Mutations in a minibinder against a hemerythrin-like protein

The target was a hemerythrin-like domain-containing protein from Candidatus Aeolococcus gillhamiae.

Target sequence: MTARSRPPAHLRTVQGLLAREHAEVRHHLDHLRAIADAAPSEEPLMLRNKLDAVLSFLHNGLLPHMDLEEQSLYAAVDRLAEGPHSGPAMVLDHGAIRALVADVDRVSSGLRGKQETAELQRLLFVLEAVARLHVDKEEELYRPALKRLPSEVRAEIAAQLRAHGVSHGHERWGFSDHPRP

Starting binder: MSIEEEKKELRKEANKLHEAINNFLTPAALFIFENGKYLTPEQIQEITDAARDVLKAFRRLIDVIFSL

This is the structural model for those sequences.
């Protein structure tokens, strides 16, 4: 690591910060899906250990990301005269995701054998799909709309993303600016 | 009608469709949430893959319209 490790220029804008956050969410959703795929062949203790990382991502990464979007992002974009006015639909998606996270918490805490493993697998498949569809909407519909916000509004949302620990959450999640090979 | 008024009307119509697509995909997500136990992983994946394709195609169109 060089002494010049400042965030790249694209991580100083609201669009870049969201794109990075969503890429990391997608990365963790891929990991969650891999755990779900392997679950029937895992011993319960090993599966339980893998779930610790998944649960940490859900509670410390995904849920706070959704809170920030509800508190600031959707309202700002929905106020655009020519922007999408879909915040309530996005919040309904978040409600489904929160319910699925709660179900995963419950089943994972009682994980004993094949019956609970099958239930967990089903919940993880559903959570991955619902969350991924939601993130796809954000990336294809909402993130492009950010270009149309006034620069002061974009800067304020970017500051909020930084203050709510998008960079801190990335480090806490194991995120990095480290390039992939 | 001037070309600038025509562009403004086109943007309004594009934004209405943008909202409609976003609002439709939430019922699709809720269907998966509520009925996932009746769906195979392959059926779920088909829904999400098709939705992604629609979103990407529409995003390209929106980018063009709002650059006019």
């Amino acid at each position: 690591m060089t002494a010049r490790s400042r965030p790249p220029a694209h991580l100083r804008t609201v669009q870049g910060l969201l794109a990075r956050e969503h890429a990391e969410v997608r990365h963790h959703l891929d990991h969650l899906r891999a755990i779900a795929d392997a679950a029937p062949s895992e011993e319960p203790l090993m599966l339980r250990n893998k779930l610790d990382a998944v649960l940490s991502f859900l509670h410390n990464g995904l849920l706070p990301h959704m809170d920030l979007e509800e508190q600031s992002l959707y309202a700002a974009v929905d106020r655009l005269a020519e922007g999408p006015h879909s915040g309530p639909a996005m919040v309904l998606d978040h409600g489904a995701i929160r319910a699925l996270v709660a179900d995963v918490d419950r089943v994972s805490s009682g994980l004993r054998g094949k019956q609970e493993t099958a239930e967990l697998q089903r919940l993880l498949f559903v959570l991955e799909a619902v969350a991924r569809l939601h993130v796809d909407k954000e990336e294809e519909l909402y993130r492009p709309a950010l270009k149309r916000l006034p620069s002061e509004v974009r800067a304020e949302i970017a500051a909020q993303l930084r203050a709510h620990g998008v960079s801190h959450g990335h480090e806490r999640w194991g995120f990095s600016d480290h390039p992939r090979p | 009608m001037s070309i600038e008024e025509e562009k403004k009307e086109l943007r309004k119509e594009a934004n209405k469709l943008h909202e409609a697509i976003n609002n439709f995909l939430t019922p699709a997500a809720l269907f998966i949430f509520e009925n996932g136990k009746y769906l195979t992983p392959e059926q779920i994946q088909e829904i999400t893959d098709a939705a992604r394709d629609v979103l990407k195609a529409f995003r390209r169109l929106i980018d063009v319209i709002f650059s006019l």

All structures and binding changes were computed, not measured.

Round 1 introduced F33→D + P41→Q. Binder F33 had rested against target A96, A99 and L100, and P41 against target F125. With both mutations, the complex was predicted to be far less stable. No reliable binding pose emerged. Polar side chains probably suited these hydrophobic patches poorly, although the two effects could not be separated.

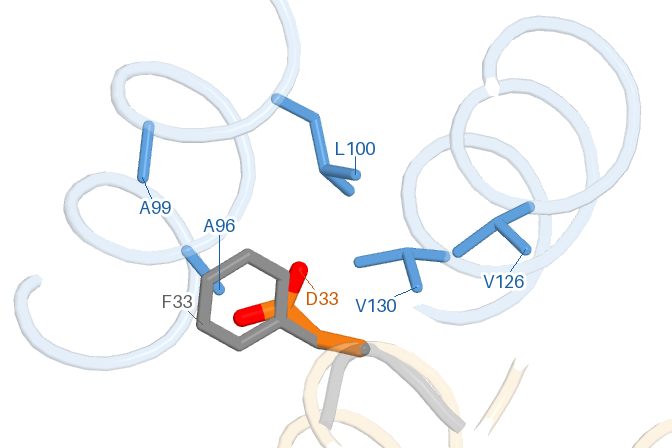
F33→D near target A96, A99 and L100, with the old side chain gray, the new one orange and target residues blue. Here and below, any dashes link polar atoms that lie close in one sampled model; the text counts only contacts that most of the models share.

Round 2 tested F58→L, at a binder position that grazed target L141. Here the mutation sharply lowered predicted binding. Leucine still grazed L141, but binder T26 lost hydrogen bonds to target A89 and D93. The larger ring may have supported the binder's own helix packing.

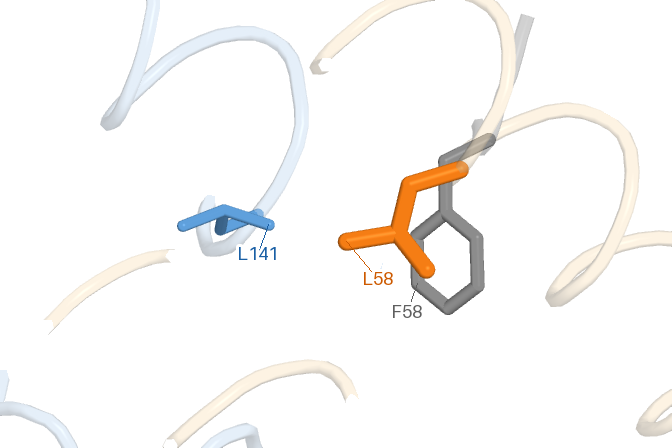
F58→L beside target L141.

Round 3 combined A29→F + I44→W. Binder A29 had lightly touched target D93, V130 and L133, and I44 had brushed target A129. The variant's predicted affinity was far below that of the best design so far. Its placement was uncertain, perhaps because one or both rings were too bulky.

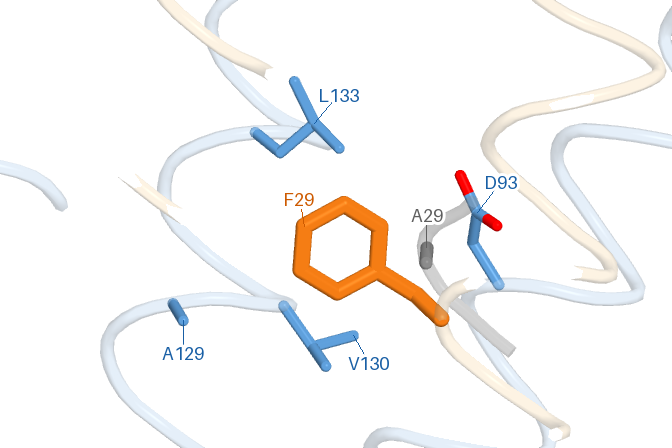
A29→F near target D93, V130 and L133.

Round 4 made Q45→W + R59→K. Binder Q45 had hydrogen-bonded to target R33, while R59 lay against target E140 and P144 and formed a salt bridge with E140. This binder was predicted to engage the target about as tightly as the best design so far, and was not kept. W45 lay against target R33 and F125, and K59 touched E140 without the salt bridge. New packing may have offset the lost polar bonds.

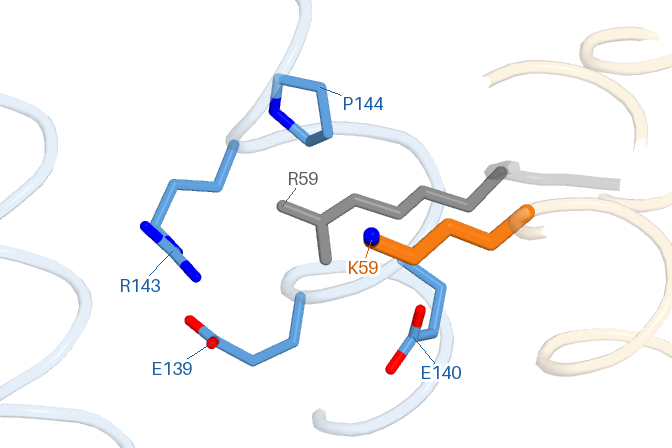
R59→K near target E140 and P144.

Round 5 tested A29→K alone, replacing the binder alanine near target D93, V130 and L133. The computed outcome was strongly negative for binding. The model found no dependable pose. Despite the nearby aspartate, a charge was probably hard to bury beside valine and leucine.

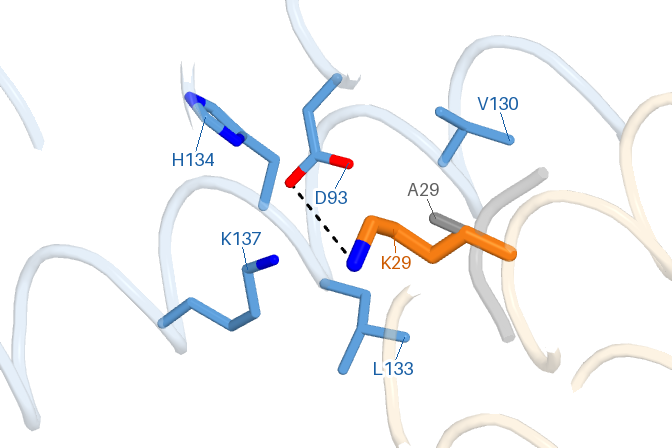
A29→K near target D93, V130 and L133.

Round 6 made I47→L, at a binder position with no consistent target contact. Set against the best design so far, the variant was predicted to be a much weaker binder. It could not be placed reliably, a result the contacts did not explain.

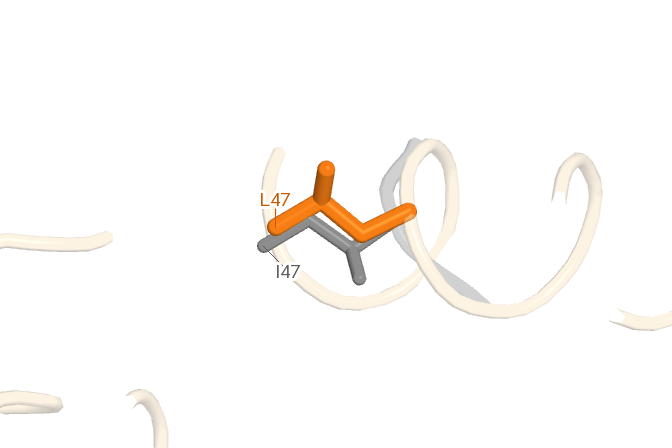
I47→L overlaid on the earlier design's pose, with no target residue close enough to draw.

Round 7 introduced L55→F, where the binder's leucine nestled against target D136, K137, E140 and L141. With phenylalanine, the complex was expected to be far less stable. No convincing pose remained, suggesting that the site could not accommodate a rigid ring.

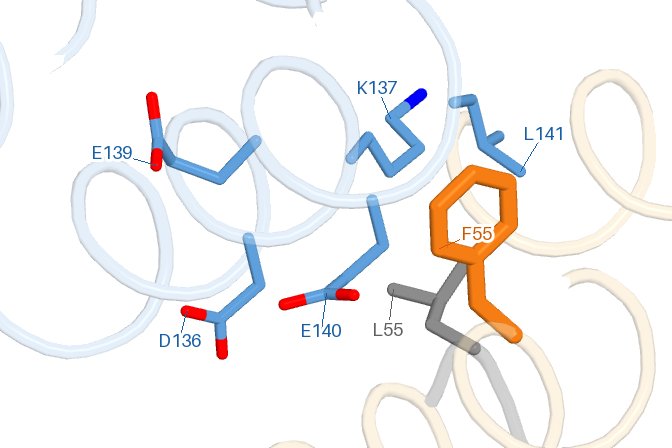
L55→F overlaid on the earlier design's pose, near target D136, K137, E140 and L141.

Round 8 tested K12→R. The binder's lysine had made no lasting contact with the target. The mutation raised predicted binding and was carried forward. R12 formed a salt bridge with target E82, and binder I21 gained contact with target L141, although some contacts elsewhere were lost. Arginine's broad charged group probably reached the loop glutamate more readily.

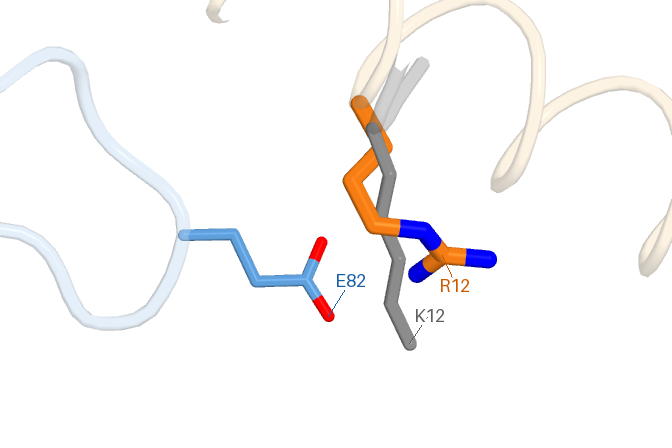
K12→R beside target E82.

Round 9 repeated F58→L on the updated binder, in which F58 sat against target L141. Predicted affinity was far lower than for the best design so far. This time no trustworthy pose was obtained, again suggesting a need for the ring's bulk.

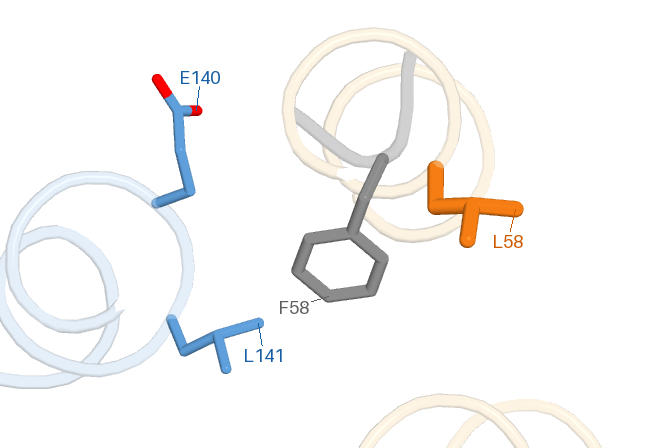
F58→L near target E140 and L141.

Round 10 made E19→L, where the binder's glutamate lay along target P84 and H85. The mutant was modelled to bind about as tightly as the best design so far, and was not retained. L19 touched target P84 and S86, while binder N15 lost its hydrogen bond to target R148. The charge at position 19 appeared dispensable.

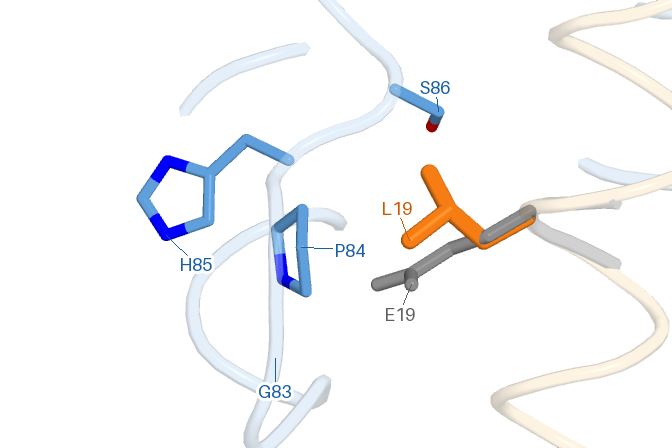
E19→L near target P84, H85 and S86.

Round 11 introduced I32→W, replacing a binder isoleucine that leaned on target V130. The computed effect on binding was strongly unfavorable. The pose became unreliable, probably because tryptophan was too large for the space between the helices.

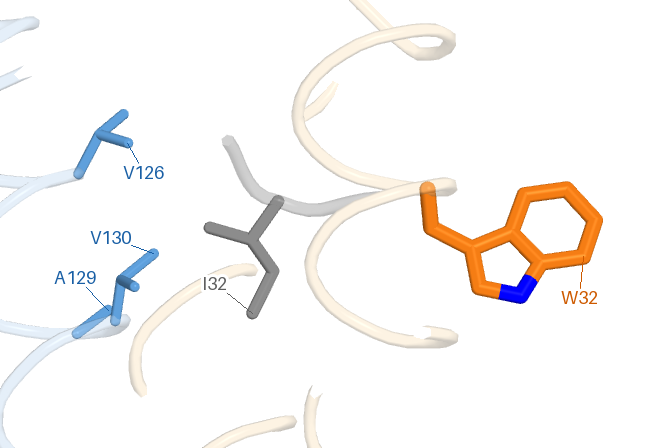
I32→W overlaid on the earlier design's pose, near target V126, A129 and V130.

Round 12 tested I21→V, shortening a binder side chain that contacted target L141. Compared with the best design so far, this was a weaker binder in the prediction. Valine, one carbon smaller, apparently fell short of L141, and the salt bridge from binder R12 to target E82 also disappeared.

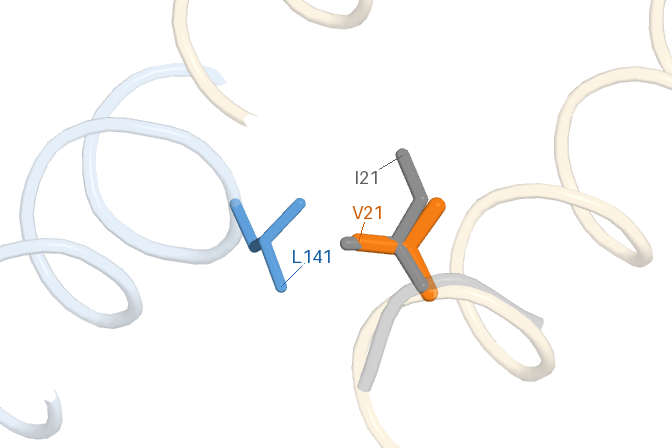
I21→V beside target L141.

Round 13 combined N15→D + T48→V. Binder N15 had lain along target E82, G83 and P84, hydrogen-bonding to the E82 backbone and to target R148, while T48 touched target A129. The complex was predicted to be more stable, and both mutations were kept. D15 formed a salt bridge with R148, V48 contacted target A129 and R132, and binder K56 gained a salt bridge with target E140. Charge pairing, more hydrophobic packing or both could have been responsible.

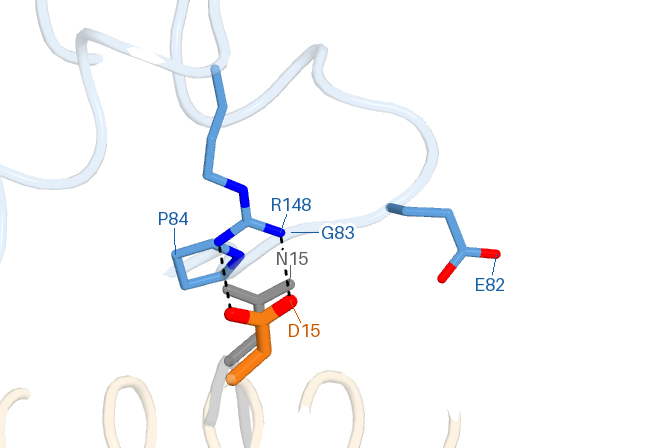
N15→D near target E82, G83, P84 and R148.

Round 14 made R59→W + F66→L. Binder R59 had formed a salt bridge with target E140, hydrogen-bonded to the E139 backbone and touched P144, while F66 rested on target R148. Together the mutations greatly lowered predicted binding. W59 hydrogen-bonded to E140 but lost the other partners, and L66 no longer held the target. Since K59 had lacked the salt bridge in a tolerated variant, that loss alone seemed an unlikely explanation.

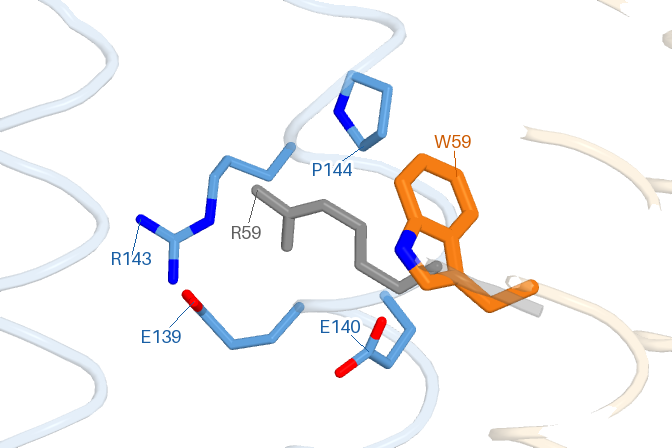
R59→W near target E139, E140 and P144.

Round 15 introduced I32→V + G36→I. Binder I32 had contacted target V130, and G36 had just reached target V126. Predicted affinity was lower than for the best design so far. I36 met target R122, L123 and V126, but V32 lost V130, and binder F33 lost target A96. The new packing apparently did not compensate.

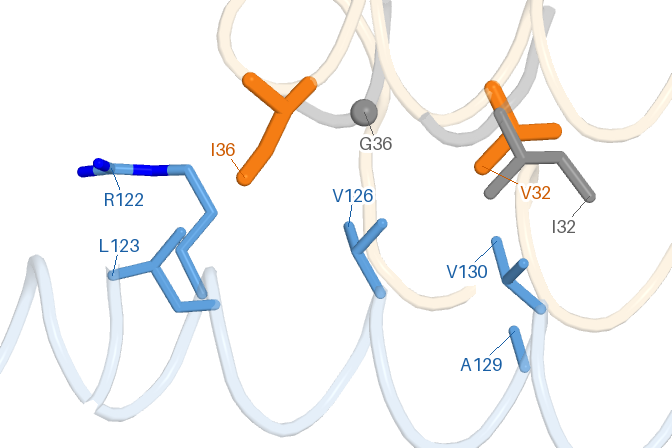
I32→V + G36→I near target R122, L123, V126 and V130.

Round 16 tested R12→D + A29→S. Binder R12 by then only brushed target E82, and A29 remained in light contact with target D93, V130 and L133. This binder was expected to engage the target far less tightly than the best design so far. D12 made no stable contact, S29 added none, and binder D15 and H18 lost target P84. Repulsion from E82 or a hydroxyl in a largely hydrophobic site may have contributed.

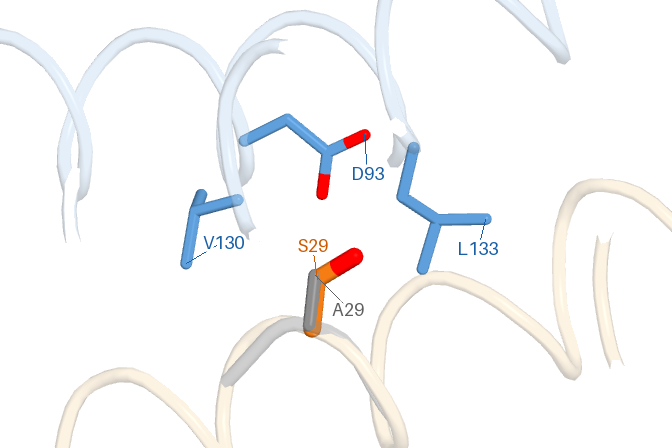
A29→S near target D93, V130 and L133.

Round 17 combined A29→L + I62→S. Binder A29 had only skimmed target D93, V130 and L133, and I62 had no persistent target contact. The computed outcome was positive for binding, and both mutations were carried forward. L29 fitted against target D93, V130, L133 and H134, while S62 remained out of contact. Leucine plausibly filled the site without lysine's charge or phenylalanine's bulk, but it was not tested alone.

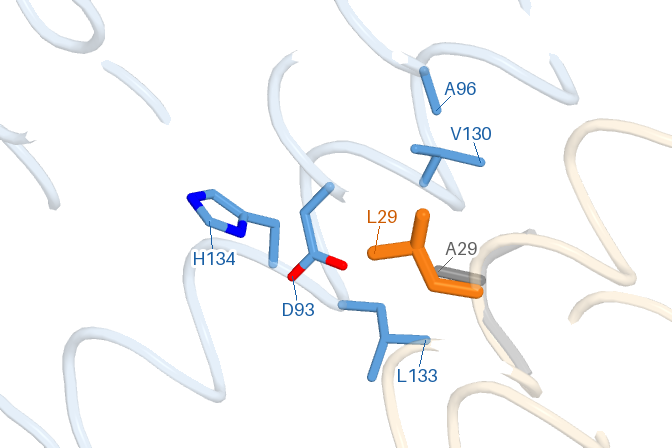
A29→L near target D93, V130, L133 and H134.

Round 18 made R52→G. The binder's arginine had formed a salt bridge with target D136 while sitting close to the like-charged target R132. Set against the best design so far, the variant was predicted to be a roughly equivalent binder, and was not kept. Glycine had neither interaction, so the attraction and repulsion may have largely cancelled.

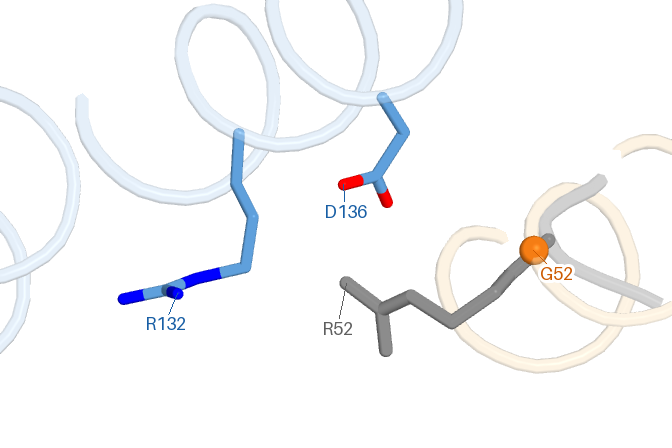
R52→G near target R132 and D136.

The best design overall came from round 17. It carried K12→R + N15→D + A29→L + T48→V + I62→S and was predicted to bind far better than the starting binder, with a confidently modelled interface.

Final binder: MSIEEEKKELRREADKLHEAINNFLTPALLFIFENGKYLTPEQIQEIVDAARDVLKAFRRLSDVIFSL

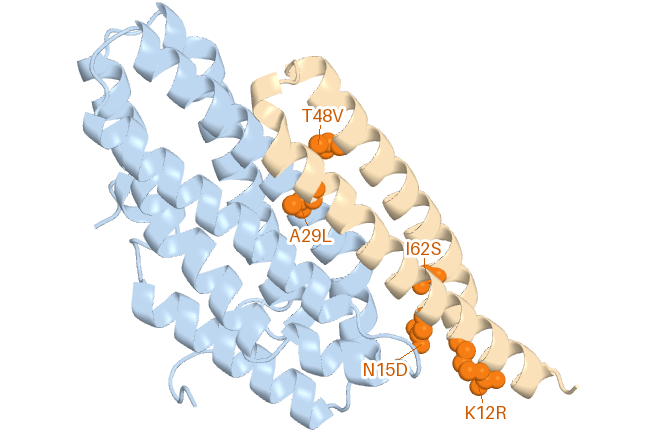
The final complex, with the target pale blue, the binder pale orange and side chains that differ from the start as orange spheres.

Overall, the predictions favored closely fitted hydrophobic side chains against this target: binder L29 by target V130 and L133, I32 on V130, F33 on A96, A99 and L100, V48 on A129, and L55 and F58 around L141. Binder N22 and T26, never mutated, supplied hydrogen bonds to target S86, A89, D93 and K137. At the edges, the favored designs placed arginine at binder position 12 near target E82, aspartate at 15 and phenylalanine at 66 by target R148, and basic residues near target E140. Support for binder positions 15, 29, 33, 48 and 66 in the mutation results rested largely on paired changes.

Binder positions 19 and 52 appeared tolerant. The predictions argued against lysine at 29, aromatic rings at 32 or 55, smaller side chains at 21 or 58, and even the conservative I47→L away from the interface.